# Fitting an antibody to a charged helix on a DUF1491 protein

This site asks a binder to cope with charged and nonpolar side chains lying side by side. The target is a DUF1491 domain-containing protein from Rhodospirillales, and the site centers on a helix where lysine and arginines sit among leucine, phenylalanine and alanines, with acidic loops nearby. All structures and binding outcomes here are computed rather than measured.

Target sequence: MTEPKLKAKLFVHAAIRRCSAQAIPVVVAKRGDEDAGTILVRVYRGGGLYDIWSQARDAKGTLGWLKASGAEPVPEDRAESYVTRARDVDWDLWVLDVDSLDGTVPFIDHVIPANL

Starting antibody Fv: VH: QVQLVQSGAEVKKPGASVKVSCKGSGYTFTDYFIHWVRQAPGQRLEWIGEILVPKGWTYYNQKFKGRVTLTVDISASTAYMELSSLRSEDTAVYYCARLVISDDLHPLLDVWGQGTLVTVSS VL: DVVMTQSPLSLPVTPGEPASISCRSSQSINDEDPFNSLNWYLQKPGQSPQLLIYGISNRFSGVPDRFSGSGSGTDFTLKISRVEAEDVGVYYCMQMNLTTATFGQGTKVEIK

A model of the two together, with the target as the first chain:
Amino acid sequence: MTEPKLKAKLFVHAAIRRCSAQAIPVVVAKRGDEDAGTILVRVYRGGGLYDIWSQARDAKGTLGWLKASGAEPVPEDRAESYVTRARDVDWDLWVLDVDSLDGTVPFIDHVIPANL
Amino acid sequence: QVQLVQSGAEVKKPGASVKVSCKGSGYTFTDYFIHWVRQAPGQRLEWIGEILVPKGWTYYNQKFKGRVTLTVDISASTAYMELSSLRSEDTAVYYCARLVISDDLHPLLDVWGQGTLVTVSS
Amino acid sequence: DVVMTQSPLSLPVTPGEPASISCRSSQSINDEDPFNSLNWYLQKPGQSPQLLIYGISNRFSGVPDRFSGSGSGTDFTLKISRVEAEDVGVYYCMQMNLTTATFGQGTKVEIK
Repeated sequence: MTEPKLKAKLFVHAAIRRCSAQAIPVVVAKRGDEDAGTILVRVYRGGGLYDIWSQARDAKGTLGWLKASGAEPVPEDRAESYVTRARDVDWDLWVLDVDSLDGTVPFIDHVIPANL
Repeated sequence: QVQLVQSGAEVKKPGASVKVSCKGSGYTFTDYFIHWVRQAPGQRLEWIGEILVPKGWTYYNQKFKGRVTLTVDISASTAYMELSSLRSEDTAVYYCARLVISDDLHPLLDVWGQGTLVTVSS
Repeated sequence: DVVMTQSPLSLPVTPGEPASISCRSSQSINDEDPFNSLNWYLQKPGQSPQLLIYGISNRFSGVPDRFSGSGSGTDFTLKISRVEAEDVGVYYCMQMNLTTATFGQGTKVEIK
């Protein structure tokens, strides 16, 4: 059974609200579809390095987050390429830019392990 | 029809606690925030706090932080507001309301409960 | 904290005449900023508040077109082009953002 997804605009509001409560800067870099849009999170880690998180479902159908950038933060040009290609493929995509040097993203609460 | 139905009026002594319920119907309860607002006699509306129903994430007006607790019971489609250490100044009508985000990303409270009078008298 | 200040606090009106309510915020409100809104509510006698206007100027579903909102920056206005008897009650402006929600003092509209 697939877990129901919150409307995108509500989740984005809730995500930003939670970041604000912890003084973590966040902005909407690209507005997506208000209801069904998926969310990509670009996290600035300092030193020109980034994490990229995308929404995914685990094997049980539970909605969670996959670190699309891999185990280590990636340089700006690779992060931008990732985001640009994602936006080109999915016009309904939301992009959130988060400034978090230690990598904390308070609304990412279910992390899906990478396939290996 | 979307409705929020609140529990009945309460009379309390100073120092007690009160717990007001707010039952949602006619919509998917887990798709929204529930906000709480109060109105003392002859006074303006005053925001108390909010809870994100599916996650249980809470945020409080600093004026009430430490005395207010917001919870939800998803299986009962019911939100709760508990206010402790009551004072006479807490005498008010307490409202729950549902948050909606408009297409232009404006937050608004579209559906309100009928209100619950809480009277604190010595 | 954002402070919302309404004027007038009491507004006696003659049916069929226009009415205008002013609301000033202590901080600028930009309706182009996501998750930020200036809203107007009516509380009729004995009732809970009902939404009239959101995002400065958008009428909520079912609200008659005699109600309009306008403004920018820190100054906002609700207008009723022709007041009707059912329009009596207390009008509140309200700002809502990602950290707080704050109401004005209210403007009591009543028939003279």

Numbering is sequential along each chain. Antibody residues are marked heavy-chain or light-chain.

## The edge of the site near target R17

Problem 1. Is the variant with T to L at light-chain position 99 a poorer binder than the starting design?

Solution. No, it is predicted to be an equivalent binder. This CDR-L3 residue hydrogen-bonds to target R17 through its backbone, which leucine does too, so the side chain probably matters little. The start remains the running best.

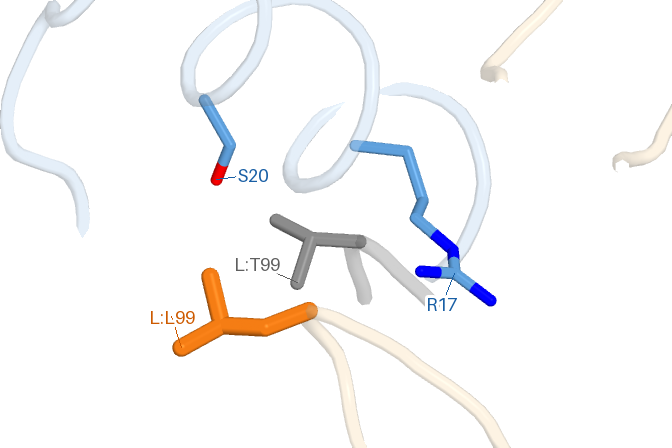
T to L at light-chain position 99, with the old side chain gray, the new one orange, and target R17 and S20 blue. Here and below, any dashes link polar atoms that lie close in one sampled model; some don't hold up in repeat predictions, and the text doesn't count them.

Problem 2. True or false: Y to L at heavy-chain position 59 makes the antibody a weaker binder.

Solution. False, it becomes a stronger binder in the model. The CDR-H2 tyrosine rests against target R17, R18 and A21, while leucine keeps only R17 and A21. Other contacts shift, with heavy-chain W57 reaching target F11 and heavy-chain E50 settling against target R17, so the benefit may be indirect. The replacement is carried forward.

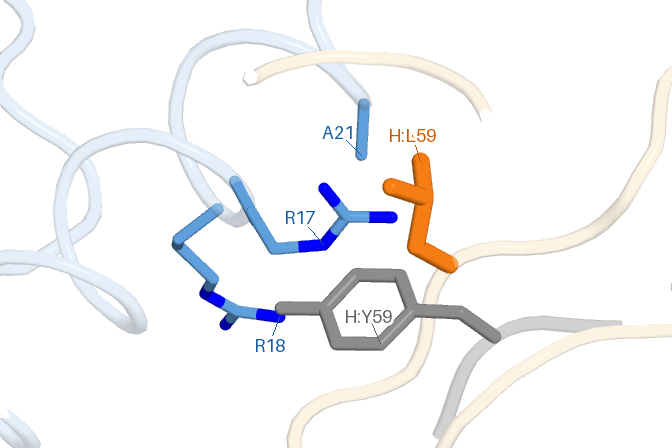
Y to L at heavy-chain position 59, beside target R17, R18 and A21.

Problem 3. Is T to N at light-chain position 100 tolerated without loss of affinity?

Solution. Yes, with predicted affinity about unchanged. Both small polar side chains only graze target R17 from CDR-L3, so little seems to be at stake. Threonine stays.

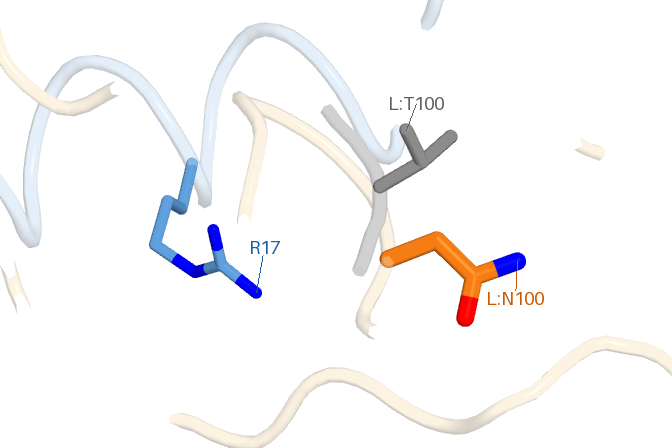
T to N at light-chain position 100, near target R17.

## The helix face around target L10 and F11

Problem 4. With F to P at heavy-chain position 33, is binding tightened or loosened?

Solution. Seemingly neither, by the prediction. The CDR-H1 phenylalanine covers target L10, H13 and A14, whereas proline hardly reaches L10. Neighbors may compensate, as heavy-chain Y32 meets target L10 and heavy-chain L52 meets target A14. The running best is unchanged.

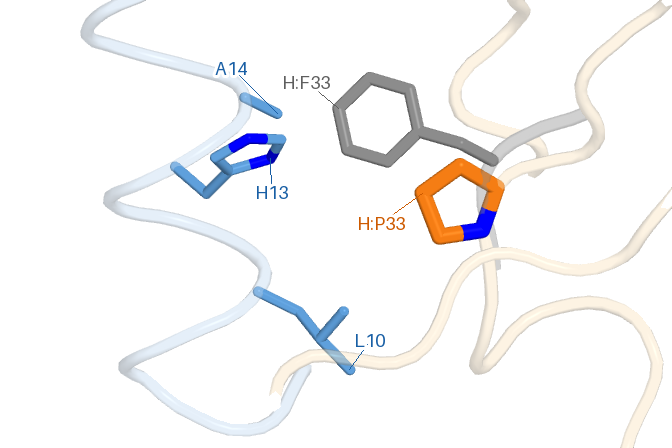
F to P at heavy-chain position 33, facing target L10, H13 and A14.

Problem 5. If F to L at heavy-chain position 33 and A to D at light-chain position 101 are made together, does binding suffer?

Solution. No, predicted binding actually improves. Leucine retains only the contact with target L10. In CDR-L3, where alanine has no lasting contact, aspartate forms a salt bridge with target R17. Pairing that positive charge is a plausible source of the gain, although this round cannot separate the replacements. Both are kept.

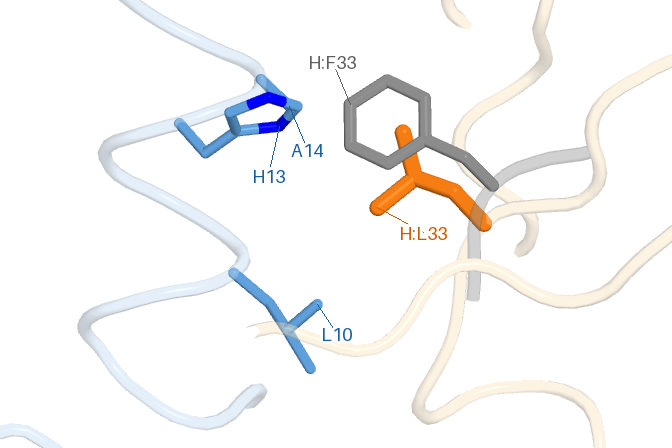
F to L at heavy-chain position 33, facing target L10, H13 and A14.

Problem 6. Is the variant with W to P at heavy-chain position 57, L to F at heavy-chain position 99 and L to K at light-chain position 98 a poorer binder than the running best?

Solution. Yes, it is predicted to be a far poorer binder. The CDR-H2 tryptophan spreads across target F11, A15, R18 and F107, and proline holds only R18. Phenylalanine adds packing against target L10 and H13, while lysine, like the leucine before it, lies against nonpolar target I16. Losing the broad ring is a likely cost, and the new charge may be another. None is kept.

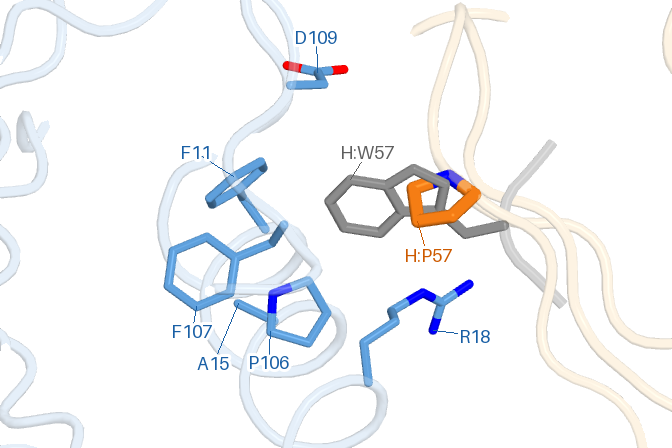
W to P at heavy-chain position 57, with target F11, A15, R18 and F107.

Problem 7. True or false: L to F at heavy-chain position 99, alone, makes the antibody a weaker binder.

Solution. False; its computed binding barely shifts. In CDR-H3, phenylalanine turns a glancing touch on target L10 and H13 into fuller packing, without clear benefit. This points to the other two replacements as the trouble in round 6. The running best stands.

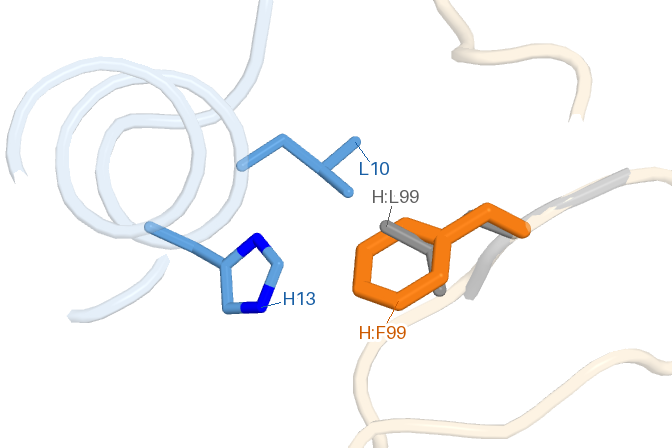
L to F at heavy-chain position 99, next to target L10 and H13.

Problem 8. Are the heavy-chain replacements L to Y at position 59, L to F at position 99 and V to T at position 100 tolerated together without loss of affinity?

Solution. Yes, and predicted affinity even improves. Tyrosine reaches target A21 as well as R17, where leucine by now touches only R17. Phenylalanine again meets target L10 and H13, and threonine brushes L10, where valine makes no steady contact. Heavy-chain W47, in the framework, also gains contact with target R17.

Since tyrosine loses to leucine in round 2 and phenylalanine alone is neutral, the gain may depend on the combination or on threonine. All three enter the running best.

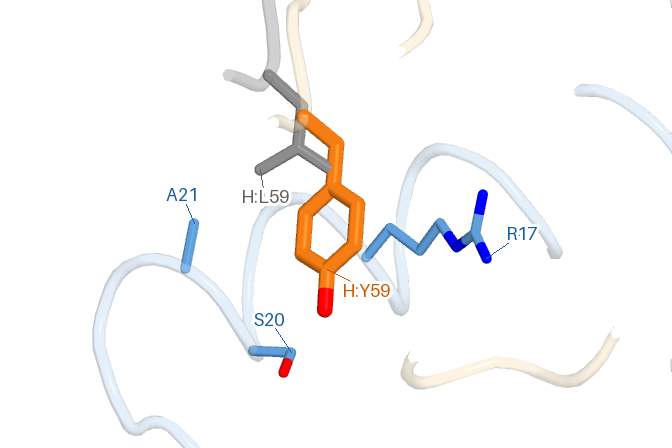
L to Y at heavy-chain position 59, beside target R17, S20 and A21.

## The charges at target R17, K9 and D109

Problem 9. With the heavy-chain replacements E to Q at position 50, K to Y at position 55 and Y to L at position 59, is binding tightened or loosened?

Solution. Loosened, by the look of the model. All three sit in CDR-H2. Glutamine reduces a salt bridge with target R17 to a hydrogen bond, tyrosine trades the salt bridge with target D109 for contact with F11, and leucine gives up target A21. The lost charge pairs probably matter, though their shares are unknown. The variant is dropped.

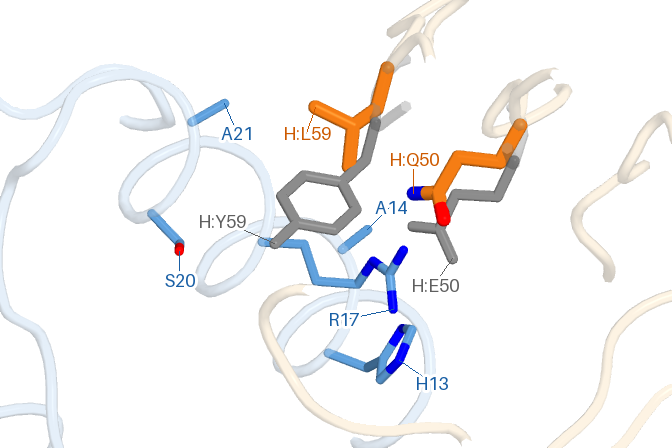
E to Q at heavy-chain position 50 and Y to L at heavy-chain position 59, with target H13, A14, R17, S20 and A21.

Problem 10. If Y to Q at heavy-chain position 59, L to W at heavy-chain position 105 and D to Q at light-chain position 101 are made, does binding suffer?

Solution. Yes, binding is expected to suffer. The heavy-chain glutamine only skims the surface that tyrosine covers, and the light-chain glutamine offers target R17 a hydrogen bond in place of a salt bridge. Tryptophan in CDR-H3 adds target E34 to leucine's contacts with K9, R31 and W94, but heavy-chain D103 loses its bonds to target K9 and R31, perhaps through crowding. Any of these could contribute, and none is kept.

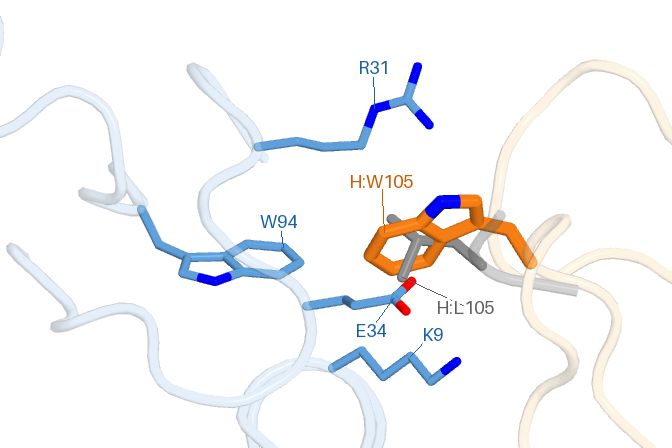
L to W at heavy-chain position 105, among target K9, R31, E34 and W94.

Problem 11. Is the variant with K to Y at heavy-chain position 55 and D to G at light-chain position 101 a poorer binder than the running best?

Solution. Yes, the model makes it a poorer binder. Lysine's salt bridge to target D109 and aspartate's to target R17 both vanish. Glycine makes no steady contact, and tyrosine's packing against target F11 apparently cannot make up the difference. Both charged residues stay.

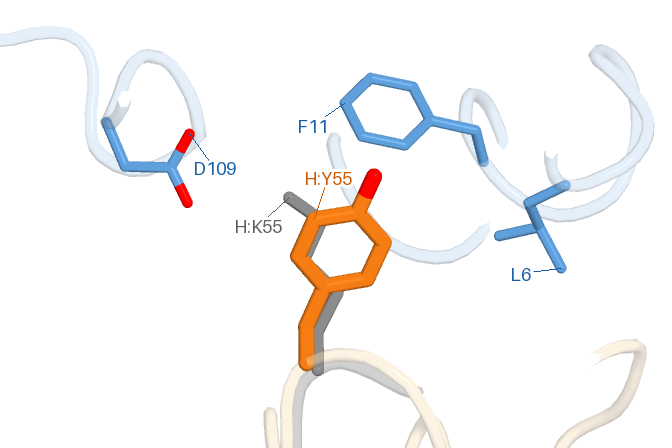
K to Y at heavy-chain position 55, near target L6, F11 and D109.

Problem 12. True or false: Y to Q at heavy-chain position 59 with N to T at light-chain position 97 makes the antibody a weaker binder.

Solution. True, it is predicted to become weaker. Threonine preserves the CDR-L3 backbone hydrogen bond to target R17, but glutamine again loses most of the packing against target R17 and A21. As in rounds 9 and 10, heavy-chain W47 also leaves target R17. Glutamine is the likelier cause, though it is not tested alone. Neither replacement is kept.

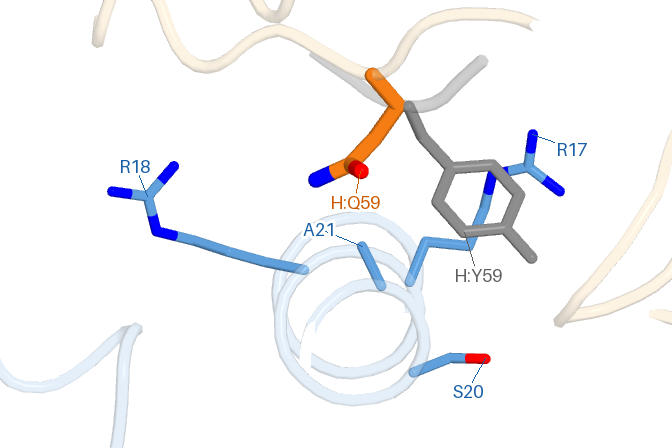
Y to Q at heavy-chain position 59, beside target R17, R18, S20 and A21.

Problem 13. Is D to N at heavy-chain position 103 tolerated without loss of affinity?

Solution. Yes, with computed affinity essentially unchanged. This CDR-H3 aspartate forms a salt bridge with target K9 but also lies near the negative target E34 and D35. Asparagine hydrogen-bonds to target K9 and keeps the backbone bond to target R31, so lost attraction and relieved repulsion may cancel. Aspartate stays.

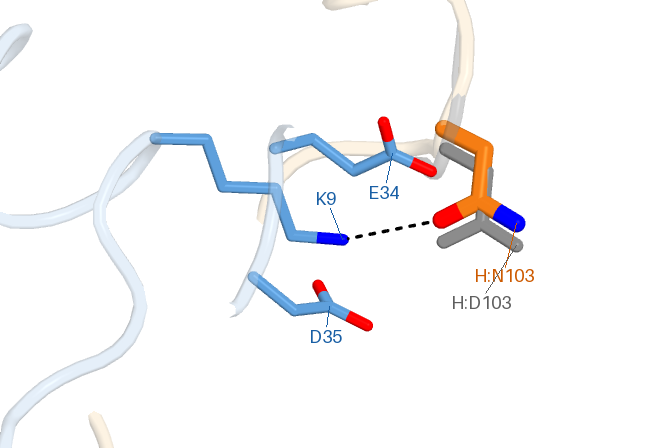
D to N at heavy-chain position 103, with target K9, E34 and D35.

Problem 14. With E to S at heavy-chain position 50 and D to S at light-chain position 101, is binding tightened or loosened?

Solution. Loosened, going by the prediction. Both acids form salt bridges with target R17, which the short, neutral serines scarcely reach. Heavy-chain Y59 gains a hydrogen bond to the backbone of target A14, but this seems too little to offset leaving the arginine unpaired. The running best holds.

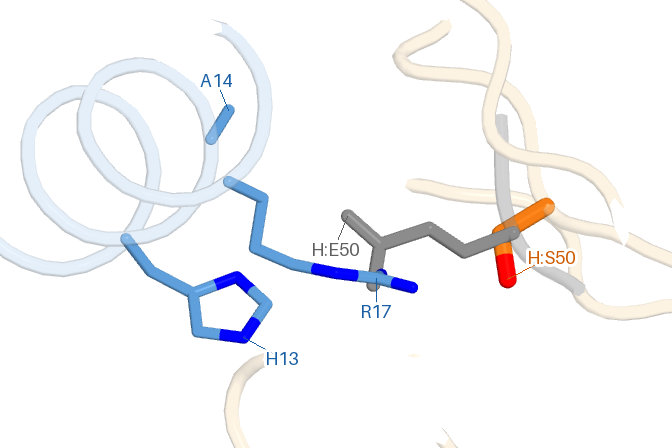
E to S at heavy-chain position 50, near target H13, A14 and R17.

## The whole interface

The best design comes from round 8 and is predicted to bind far better than the start. Its heavy chain carries F to L at position 33, L to F at position 99 and V to T at position 100, and its light chain A to D at position 101.

Final sequence: VH: QVQLVQSGAEVKKPGASVKVSCKGSGYTFTDYLIHWVRQAPGQRLEWIGEILVPKGWTYYNQKFKGRVTLTVDISASTAYMELSSLRSEDTAVYYCARFTISDDLHPLLDVWGQGTLVTVSS VL: DVVMTQSPLSLPVTPGEPASISCRSSQSINDEDPFNSLNWYLQKPGQSPQLLIYGISNRFSGVPDRFSGSGSGTDFTLKISRVEAEDVGVYYCMQMNLTTDTFGQGTKVEIK

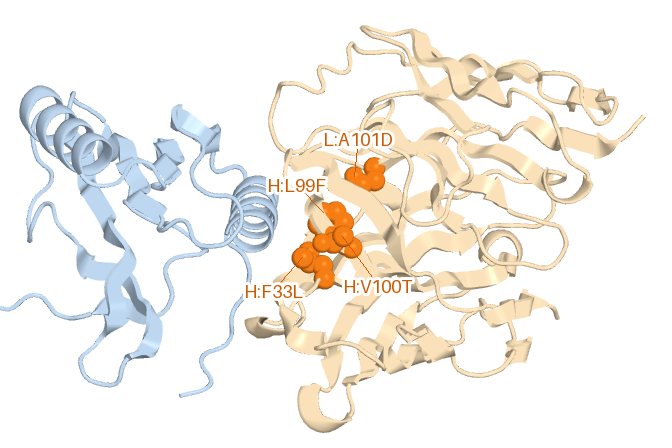
The final complex, with the target pale blue, the antibody pale orange and side chains that differ from the start as orange spheres.

The predictions favor acids at heavy-chain position 50 and light-chain position 101 to pair with target R17, and lysine at heavy-chain position 55 opposite target D109. For packing, they favor tryptophan at heavy-chain position 57, tyrosine or leucine at heavy-chain position 59 depending on context, and leucine at heavy-chain position 105 and light-chain position 98. Most of these preferences are inferred from grouped replacements. Heavy-chain positions 33 and 99 accept different nonpolar residues, and heavy-chain position 103 needs no charge.

The changes to avoid, by the same predictions, are neutralizing the partners of target R17, removing the tryptophan's broad ring, and putting polar side chains where nonpolar ones cover the helix.